Side-chain substitutions in a nanobody against the RRM domain of yeast Gbp2

The target is an RNA recognition motif (RRM) from Gbp2, a shuttling mRNA-binding protein of Saccharomyces cerevisiae, and the binder is a 123-residue nanobody. All structures and binding effects described here are computed predictions, not experimental findings.

Target sequence: FEVFIINLPYSMNWQSLKDMFKECGHVLRADVELDFNGFSRGFGSVIYPTEDEMIRAIDTFNGMEVEGRVLEVREGRF

Starting nanobody: QVQLVETGGGLVQAGGSLRLSCAASGSTFNIVFYGWFRQAPGKEREFVATIFSLSGLTYYADSVKGRFTISRDNGKNMVYLQMHSLKPEDTAIYYCAARDLLLRRSGSIYHYWGQGTQVTVSS

This is the structural model for those sequences.
Amino acid sequence: FEVFIINLPYSMNWQSLKDMFKECGHVLRADVELDFNGFSRGFGSVIYPTEDEMIRAIDTFNGMEVEGRVLEVREGRF
Amino acid sequence: QVQLVETGGGLVQAGGSLRLSCAASGSTFNIVFYGWFRQAPGKEREFVATIFSLSGLTYYADSVKGRFTISRDNGKNMVYLQMHSLKPEDTAIYYCAARDLLLRRSGSIYHYWGQGTQVTVSS
Repeated sequence: FEVFIINLPYSMNWQSLKDMFKECGHVLRADVELDFNGFSRGFGSVIYPTEDEMIRAIDTFNGMEVEGRVLEVREGRF
Repeated sequence: QVQLVETGGGLVQAGGSLRLSCAASGSTFNIVFYGWFRQAPGKEREFVATIFSLSGLTYYADSVKGRFTISRDNGKNMVYLQMHSLKPEDTAIYYCAARDLLLRRSGSIYHYWGQGTQVTVSS
């Protein structure tokens, strides 16, 4: 079950993203989308093993302000 | 249910320091993160800092980054905001807030709020 994150702080790497989203469940994978120079594009994804963990993460983090940015957190494409 | 009580506010000269405390009581073991917010007169409440319960990760508003530090004492259920290099524009009521993992939001991400403590920075 994939969660998609928009408007990530450019300073946030995949490790920080994983650590943050572990608060809501078991994180199978966390990725931050990078440009060809290796800099963050401000997009990320997190994968949970269950739908309940995905829903909990969306409810917890959508609209949260992190380092001056308001995160958009939603279901990924299935 | 969780109660949050802020202390440590006061009057301080510009360039000075203060430490705010937030005492959390009740069923605190499901708290995902704590946050500090502030509201100056005639302005909307703004985010200051957050600390995550499990990871210990911290995040700050740009306006306070490098000057303020959020921390926890897990044994005391205390959350702190250490403020240095205070400016007149930091004058506000400061609120402690908390998110419960198991509750659904009903508007705000944060379920619990303190009554606030006044910080006044004189020039």

Residues are numbered sequentially along each chain, without an antibody numbering scheme. The starting design lies across two target helices and a neighboring strand. Its CDR2 covers the target's Met20, Glu23 and Met64, while Phe33 of CDR1 rests on the target's Thr60, Phe61 and Met64. CDR3 reaches the target's Arg56 and Asp59, and the framework meets the target's Glu65 and Glu67. Every substitution is made in the nanobody, and each mutant is compared with the parent sequence, meaning the best design so far.

1. Phe52Val shrinks a CDR2 residue that lies against the target's Met20, Glu23, Phe61 and Met64. The substitution is predicted to weaken affinity, and the mutant cannot be placed reliably on the target. Valine is short and branches next to the backbone, so it probably fits this largely hydrophobic patch poorly.

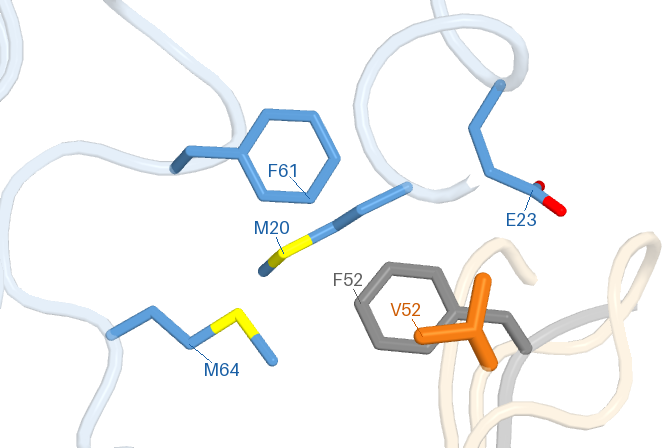
Phe52Val beside target Met20, Glu23, Phe61 and Met64, with the old side chain gray, the new one orange and target residues blue. Here and below, any dashes link polar atoms that lie close in one sampled model; the discussion ignores those that don't recur across predictions.

2. Phe33Asn, Leu54Ile and Leu101Arg are made together. On the target, Phe33 covers Thr60, Phe61 and Met64, Leu54 touches Glu23 and hydrogen bonds to it through the backbone, and Leu101 meets Cys24 and Arg56. The model estimates diminished binding, with no dependable pose. Asparagine offers less nonpolar surface, and arginine may repel the target's Arg56, but neither effect is isolated.

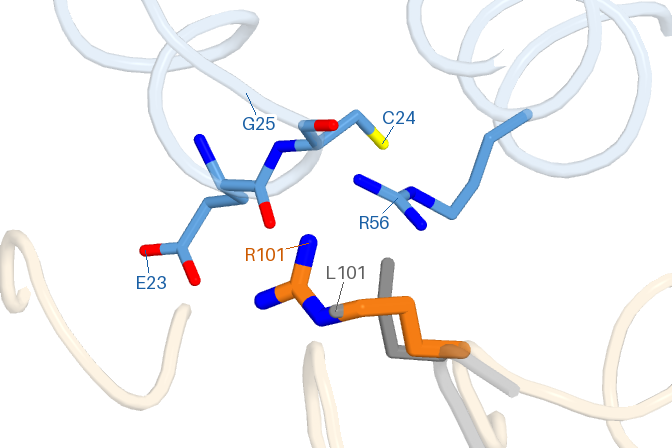
Leu101Arg, overlaid on the parent pose, near target Glu23, Cys24, Gly25 and Arg56.

3. Phe33Ala, Arg99Ser and Leu103Ser shorten three side chains. Phe33 covers the target's Thr60, Phe61 and Met64, Arg99 forms a salt bridge with its Asp59 and a hydrogen bond with its Thr60, and Leu103 only grazes that aspartate. The predicted outcome for target engagement is a loss. The pose is uncertain, plausibly because hydrophobic cover and a charge pair disappear together.

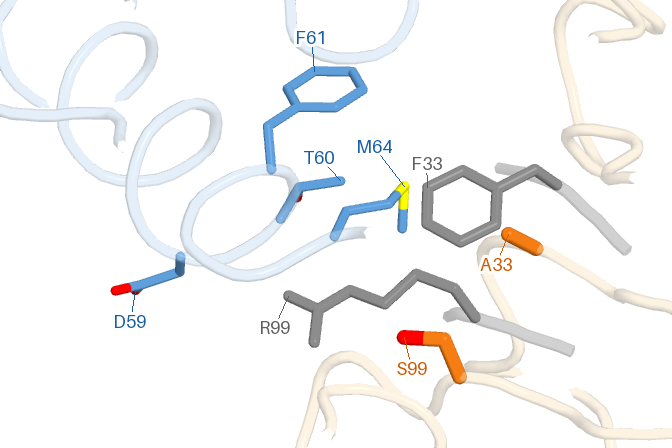
Phe33Ala and Arg99Ser with target Asp59, Thr60, Phe61 and Met64.

4. Phe33Met comes with Arg104Pro and Gly107Arg. Phe33 sits on the target's Thr60, Phe61 and Met64, whereas Arg104 skims its Asp59 and Gly107 has no steady partner. The combination is predicted to stabilize the complex greatly, and it becomes the parent sequence.

Met33 retains the target's Thr60 and Met64, while Pro104 and Arg107 stay peripheral. Elsewhere, Ser55 gains a hydrogen bond to the target's Glu23, Tyr59 reaches its Met64, and Arg99 rests against its Asp59. Contacts of Thr50, Phe52 and Ser55 with the target's Met64, Met20 and Asp19, respectively, are lost. Flexible methionine may let the surfaces settle, and proline may stiffen CDR3, but the credit cannot be divided.

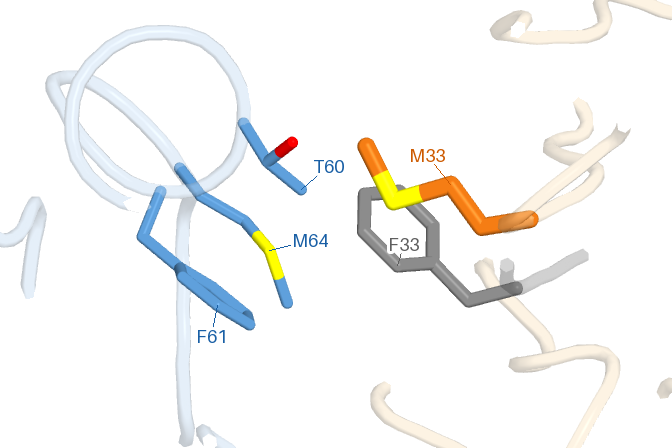
Phe33Met with target Thr60, Phe61 and Met64.

5. Val32Tyr enlarges a CDR1 residue that touches the target's Glu23. Relative to the parent sequence, it seems to strongly disfavor complex formation in the model. No convincing pose emerges, perhaps because the long phenolic side chain lacks room between the two target helices.

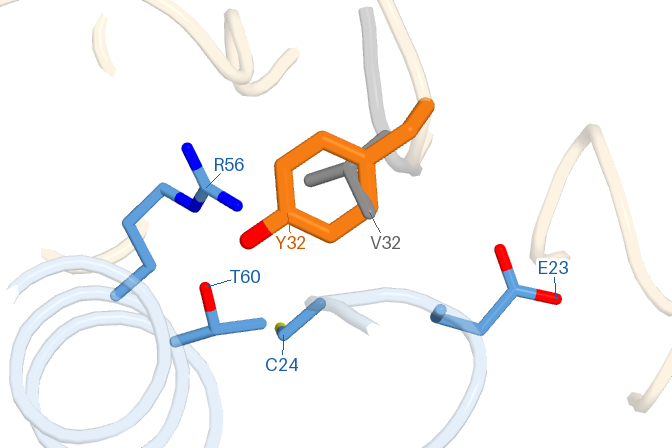
Val32Tyr, overlaid on the parent pose, near target Glu23, Cys24, Arg56 and Thr60.

6. Ser53Gly, Arg99Phe and Arg105Lys are combined. Ser53 brushes the target's Glu23, and both arginines lie against its Asp59. Arg99 also hydrogen bonds to the target's Thr60, while Arg105 bonds to Asp59 through its own backbone and to the backbone of target Asn62. Predicted affinity is much weaker, and the placement is unresolved. Phenylalanine cannot supply arginine's hydrogen bonds, and lysine keeps the charge with a different geometry, so either could contribute.

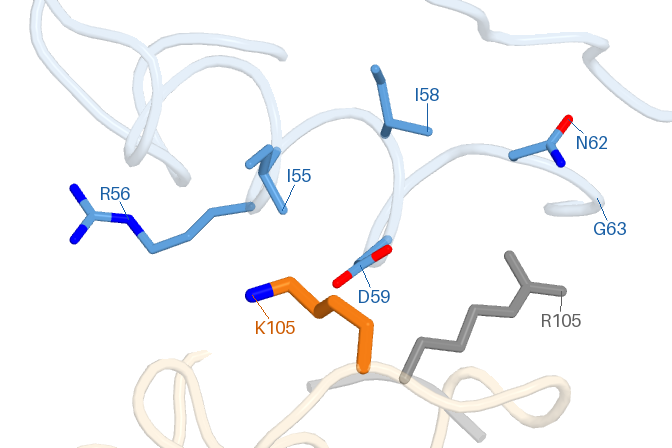
Arg105Lys, overlaid on the parent pose, near target Ile58, Asp59, Asn62 and Gly63.

7. Phe29Ser, Met33Phe and Phe52Ile alter CDR1 and CDR2. Phe29 has no lasting target contact, Met33 meets the target's Thr60 and Met64, and Phe52 meets its Glu23, Phe61 and Met64. The model estimates sharply diminished binding and finds no trustworthy pose. Isoleucine shares valine's branching next to the backbone, which makes it a suspect, although either CDR1 change could also matter.

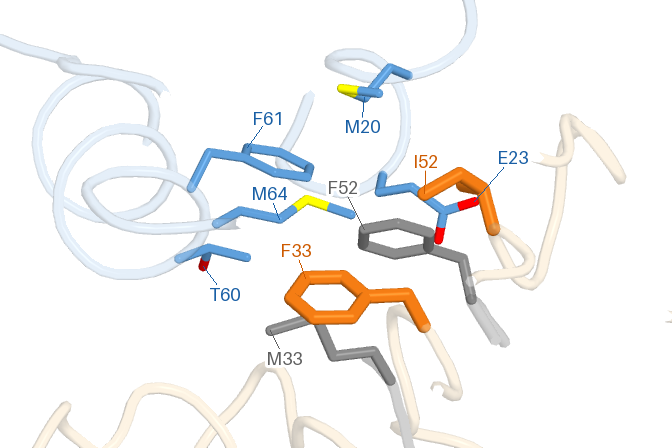
Phe52Ile and Met33Phe with target Met20, Glu23, Thr60, Phe61 and Met64.

8. Phe52Leu alone replaces the ring that contacts the target's Glu23, Phe61 and Met64. The predicted outcome for engagement is an improvement, and the substitution is carried forward. Leu52 rests on the target's Met20 and Glu23. Ser53 gains a backbone hydrogen bond to that glutamate, while Arg105 loses its own to the target's Asp59. Leucine branches farther out than valine or isoleucine and is smaller than phenylalanine, which may let CDR2 sit more snugly.

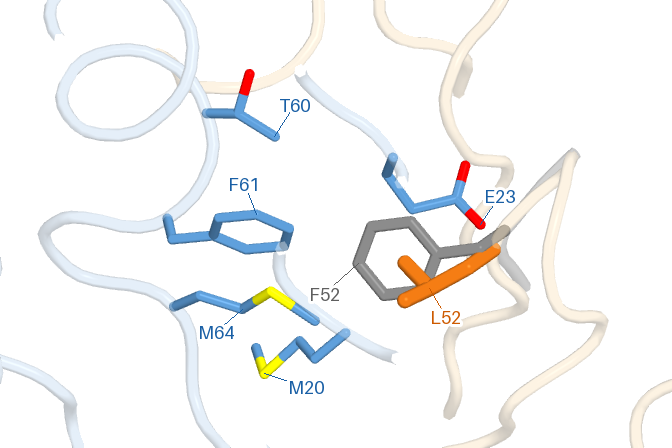
Phe52Leu with target Met20, Glu23, Thr60, Phe61 and Met64.

9. Val32Ala, Leu54Met and Arg105Glu change all three CDRs. Val32 and Leu54 flank the target's Glu23, and Arg105 contacts its Asp59 and the backbone of its Asn62. The set is predicted to destabilize the complex severely, leaving no reliable pose. Placing glutamate beside the target's Asp59 is a plausible cause, though it is not tested alone.

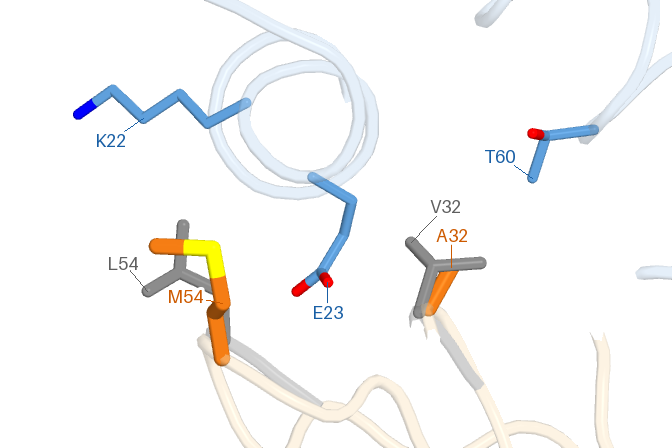
Leu54Met and Val32Ala, overlaid on the parent pose, near target Lys22, Glu23 and Thr60.

10. Leu54Gln, Arg99Leu and Leu101Ile replace residues that contact, in turn, the target's Glu23, its Asp59 and Thr60, and its Cys24 and Arg56. Against the parent sequence, the modelled mutant strongly disfavors complex formation. Its position is uncertain. Leu99 can neither complement the target's acidic Asp59 nor hydrogen bond through its side chain, which may explain part of the loss.

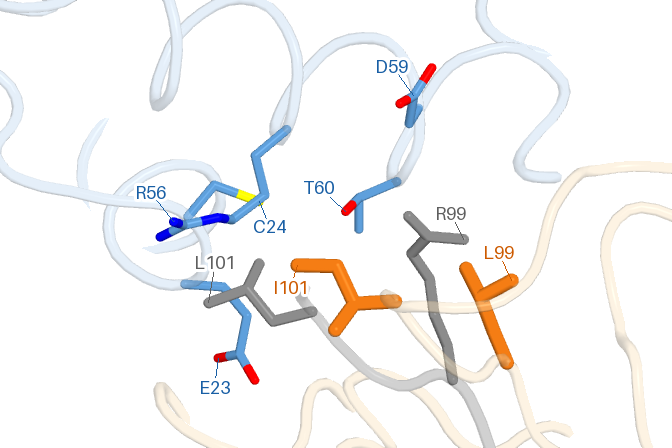
Leu101Ile and Arg99Leu with target Glu23, Cys24, Arg56, Asp59 and Thr60.

11. Leu52Pro, Leu57Pro and Arg105Pro introduce three prolines. The two leucines share the target's Met20, with Leu52 also on its Glu23 and Leu57 on its Asp19, while Arg105 meets its Asp59 and Asn62. Affinity is expected to fall steeply, and no credible pose is found. Proline restricts the backbone and lacks an amide hydrogen, so the binding loops may be distorted.

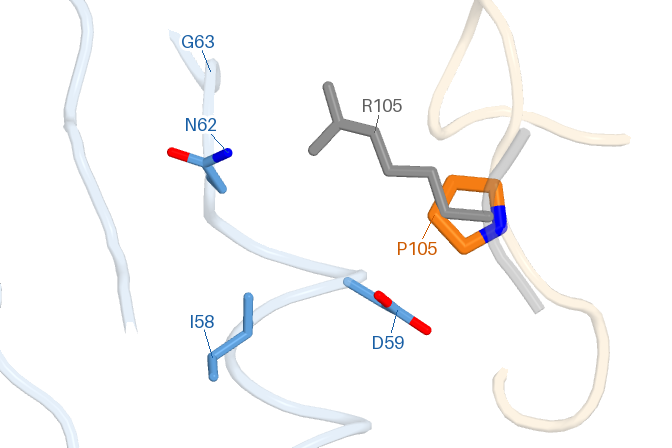
Arg105Pro, overlaid on the parent pose, near target Ile58, Asp59, Asn62 and Gly63.

12. Leu52Arg, Ser53Lys and Leu54Phe rewrite a stretch that surrounds the target's Glu23, with Leu52 also touching its Met20. The model estimates greatly reduced binding and cannot settle on a pose. Positive charges might seem to suit a glutamate, but this stretch holds it through backbone hydrogen bonds, which three larger side chains could disrupt.

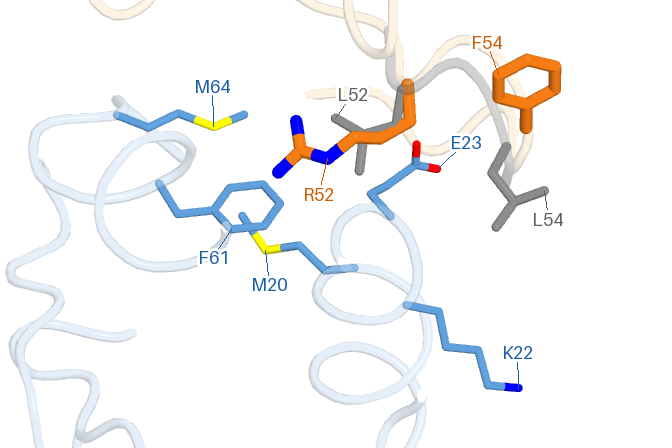
Leu52Arg and Leu54Phe, overlaid on the parent pose, near target Met20, Lys22, Glu23, Phe61 and Met64.

13. Val32His, Leu54Asn and Leu102Asp add polarity. Val32 and Leu54 touch the target's Glu23, and Leu102 is at the fringe of its Arg56. Predicted engagement is about unchanged, so the parent sequence stays. His32 shifts to the target's Thr60, Asn54 adds a hydrogen bond to its Glu23, and Asp102 remains marginal. Leu57 loses the target's Met20 and Leu101 its Cys24, which may offset the new bond.

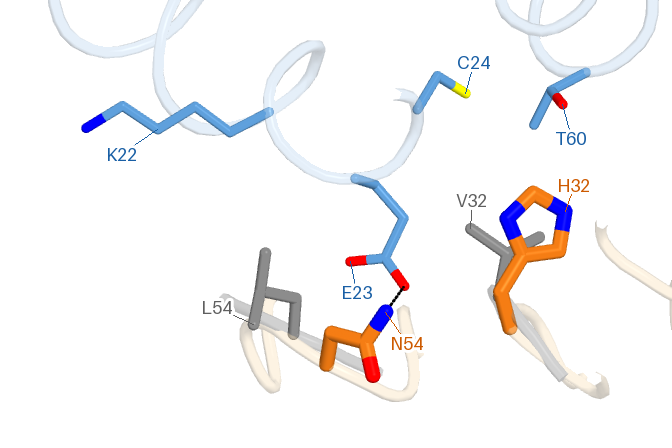
Leu54Asn and Val32His with target Lys22, Glu23, Cys24 and Thr60.

14. Tyr59Ala, Arg105Phe and Ile109Leu are made together. Tyr59 spans the target's Met20, Met64 and Val66, Arg105 meets its Asp59 and Asn62, and Ile109 touches its Met64. The computed complex is heavily destabilized, without a well-defined pose. Losing both the tyrosine's broad hydrophobic cover and the arginine's polar contacts is a likely explanation.

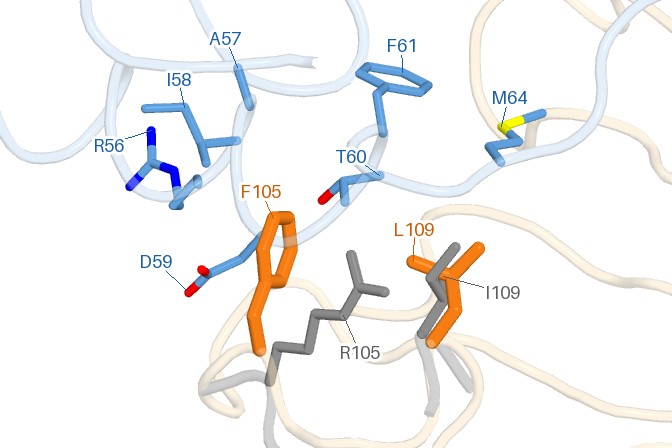
Arg105Phe and Ile109Leu, overlaid on the parent pose, near target Asp59, Thr60, Phe61 and Met64.

15. Leu57Ala, Arg99Asn and Leu101His replace contacts with the target's Asp19 and Met20, its Asp59 and Thr60, and its Cys24 and Arg56, respectively. Compared with the parent sequence, they seem to strongly disfavor modelled complex formation. The docking is unreliable. Alanine and asparagine may be too short to reach the former partners.

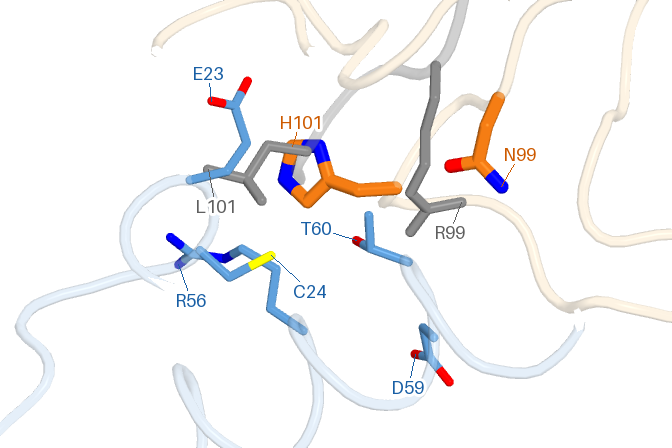
Leu101His and Arg99Asn with target Glu23, Cys24, Arg56, Asp59 and Thr60.

16. Ser53Val comes with Leu102Tyr and Ser106Thr. Ser53 bonds to the target's Glu23 through its backbone, Leu102 hardly reaches the target's Arg56, and Ser106 has no steady contact. Predicted affinity improves, and all three enter the parent sequence. Val53 keeps the backbone bond, Tyr102 lies against the target's Arg56, Leu52 gains the target's Phe61, and Thr106 stays clear. An aromatic ring suits an arginine's flat charged group, although the tyrosine's share of the gain is not isolated.

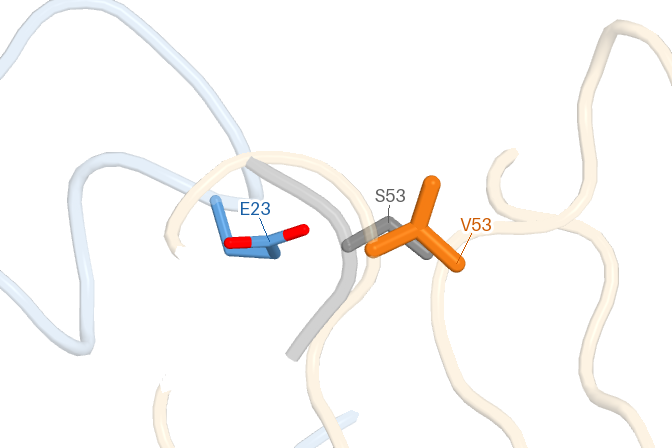
Ser53Val beside target Glu23.

17. Leu52Ile swaps in an isomer at a residue touching the target's Met20, Glu23 and Phe61. The model estimates much diminished binding, with no secure pose. Size and hydrophobicity scarcely change, so shape is the likely cause. As with valine, branching next to the backbone appears to fit poorly here.

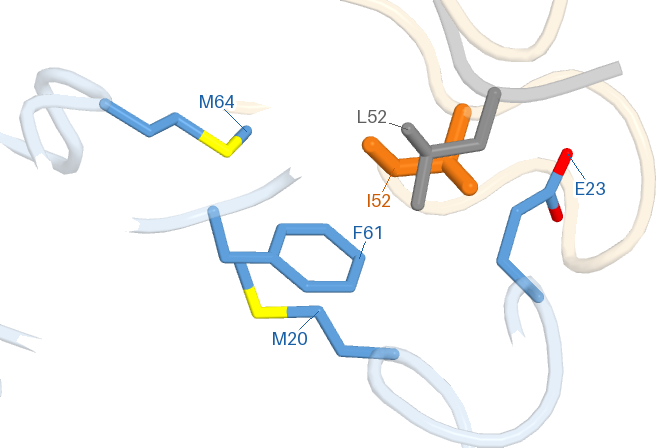
Leu52Ile with target Met20, Glu23, Phe61 and Met64.

18. Leu52Ala, Ser55Gly and Tyr59Ile trim CDR2. Leu52 contacts the target's Met20, Glu23 and Phe61, Ser55 hydrogen bonds to that glutamate, and Tyr59 covers the target's Met20, Met64 and Val66. The predicted outcome for engagement is a large loss, and the binding mode is unclear. The smaller residues probably leave hydrophobic gaps, while glycine removes a hydrogen-bonding hydroxyl.

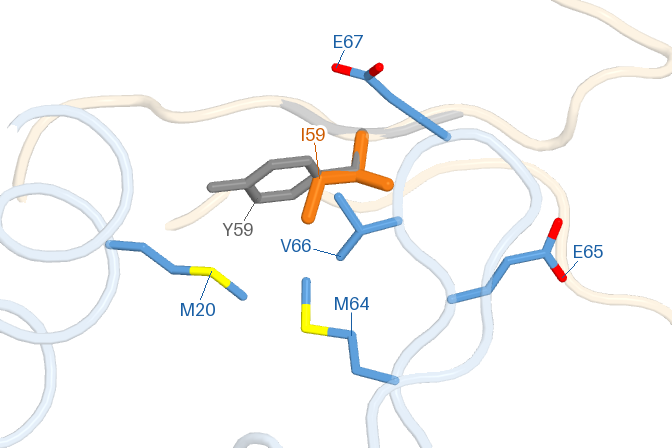
Tyr59Ile, overlaid on the parent pose, near target Met20, Met64, Glu65, Val66 and Glu67.

19. Met33Leu, Leu52Phe and Tyr102Ser replace residues resting on the target's Thr60 and Met64, its Met20, Glu23 and Phe61, and its Arg56, respectively. The set is predicted to destabilize the complex greatly. Leu33 only skims its partners, Phe52 trades the target's Met20 for its Met64, and Ser102 has no steady contact. Thr50 and Tyr59 lose the target's Met64, and Val53 loses its backbone bond to the target's Glu23. The interface seems to loosen in several places at once.

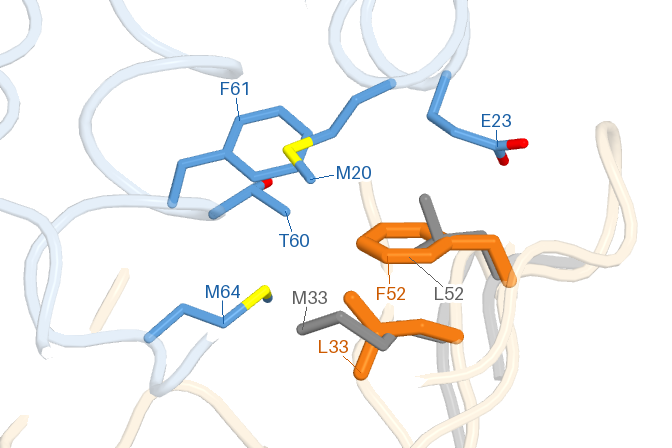
Leu52Phe and Met33Leu with target Met20, Glu23, Thr60, Phe61 and Met64.

The best design overall is mutant 16, which carries Phe33Met, Phe52Leu, Ser53Val, Leu102Tyr, Arg104Pro, Ser106Thr and Gly107Arg. It is predicted to bind far better than the starting design, although its modelled interface is only moderately certain.

Final nanobody: QVQLVETGGGLVQAGGSLRLSCAASGSTFNIVMYGWFRQAPGKEREFVATILVLSGLTYYADSVKGRFTISRDNGKNMVYLQMHSLKPEDTAIYYCAARDLYLPRTRSIYHYWGQGTQVTVSS

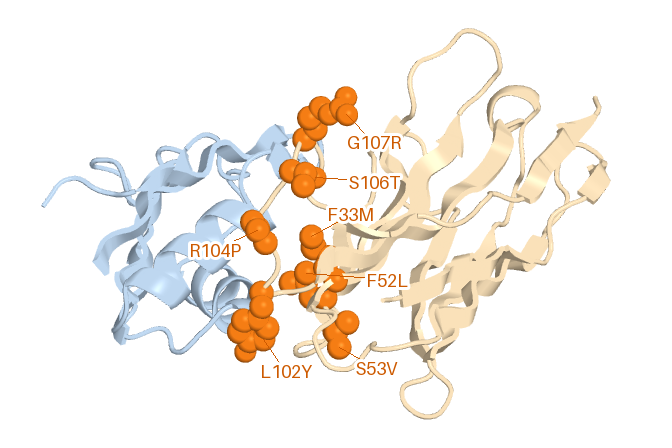
The final complex, with the target pale blue, the nanobody pale orange and side chains that differ from the start as orange spheres.

Against this target, the predictions favor well-fitted nonpolar side chains over its Met20, Phe61, Met64 and Val66. The clearest preference is for leucine at binder position 52, supported by Met33, Leu57, Tyr59 and Ile109. The target's Glu23 is held by the backbone of binder residues 53 to 55 and by the Ser55 hydroxyl. On the other helix, the favored designs keep Arg99 and Arg105 beside the target's Asp59, and place Leu101 and Tyr102 against its Arg56.

The predictions argue most directly against valine or isoleucine at binder position 52 and tyrosine at position 32. They also disfavor replacing Arg99 or Arg105, shrinking Tyr59, and putting proline or extra bulk into the contacting part of CDR2, though this evidence comes from combined substitutions and is less certain for any one position.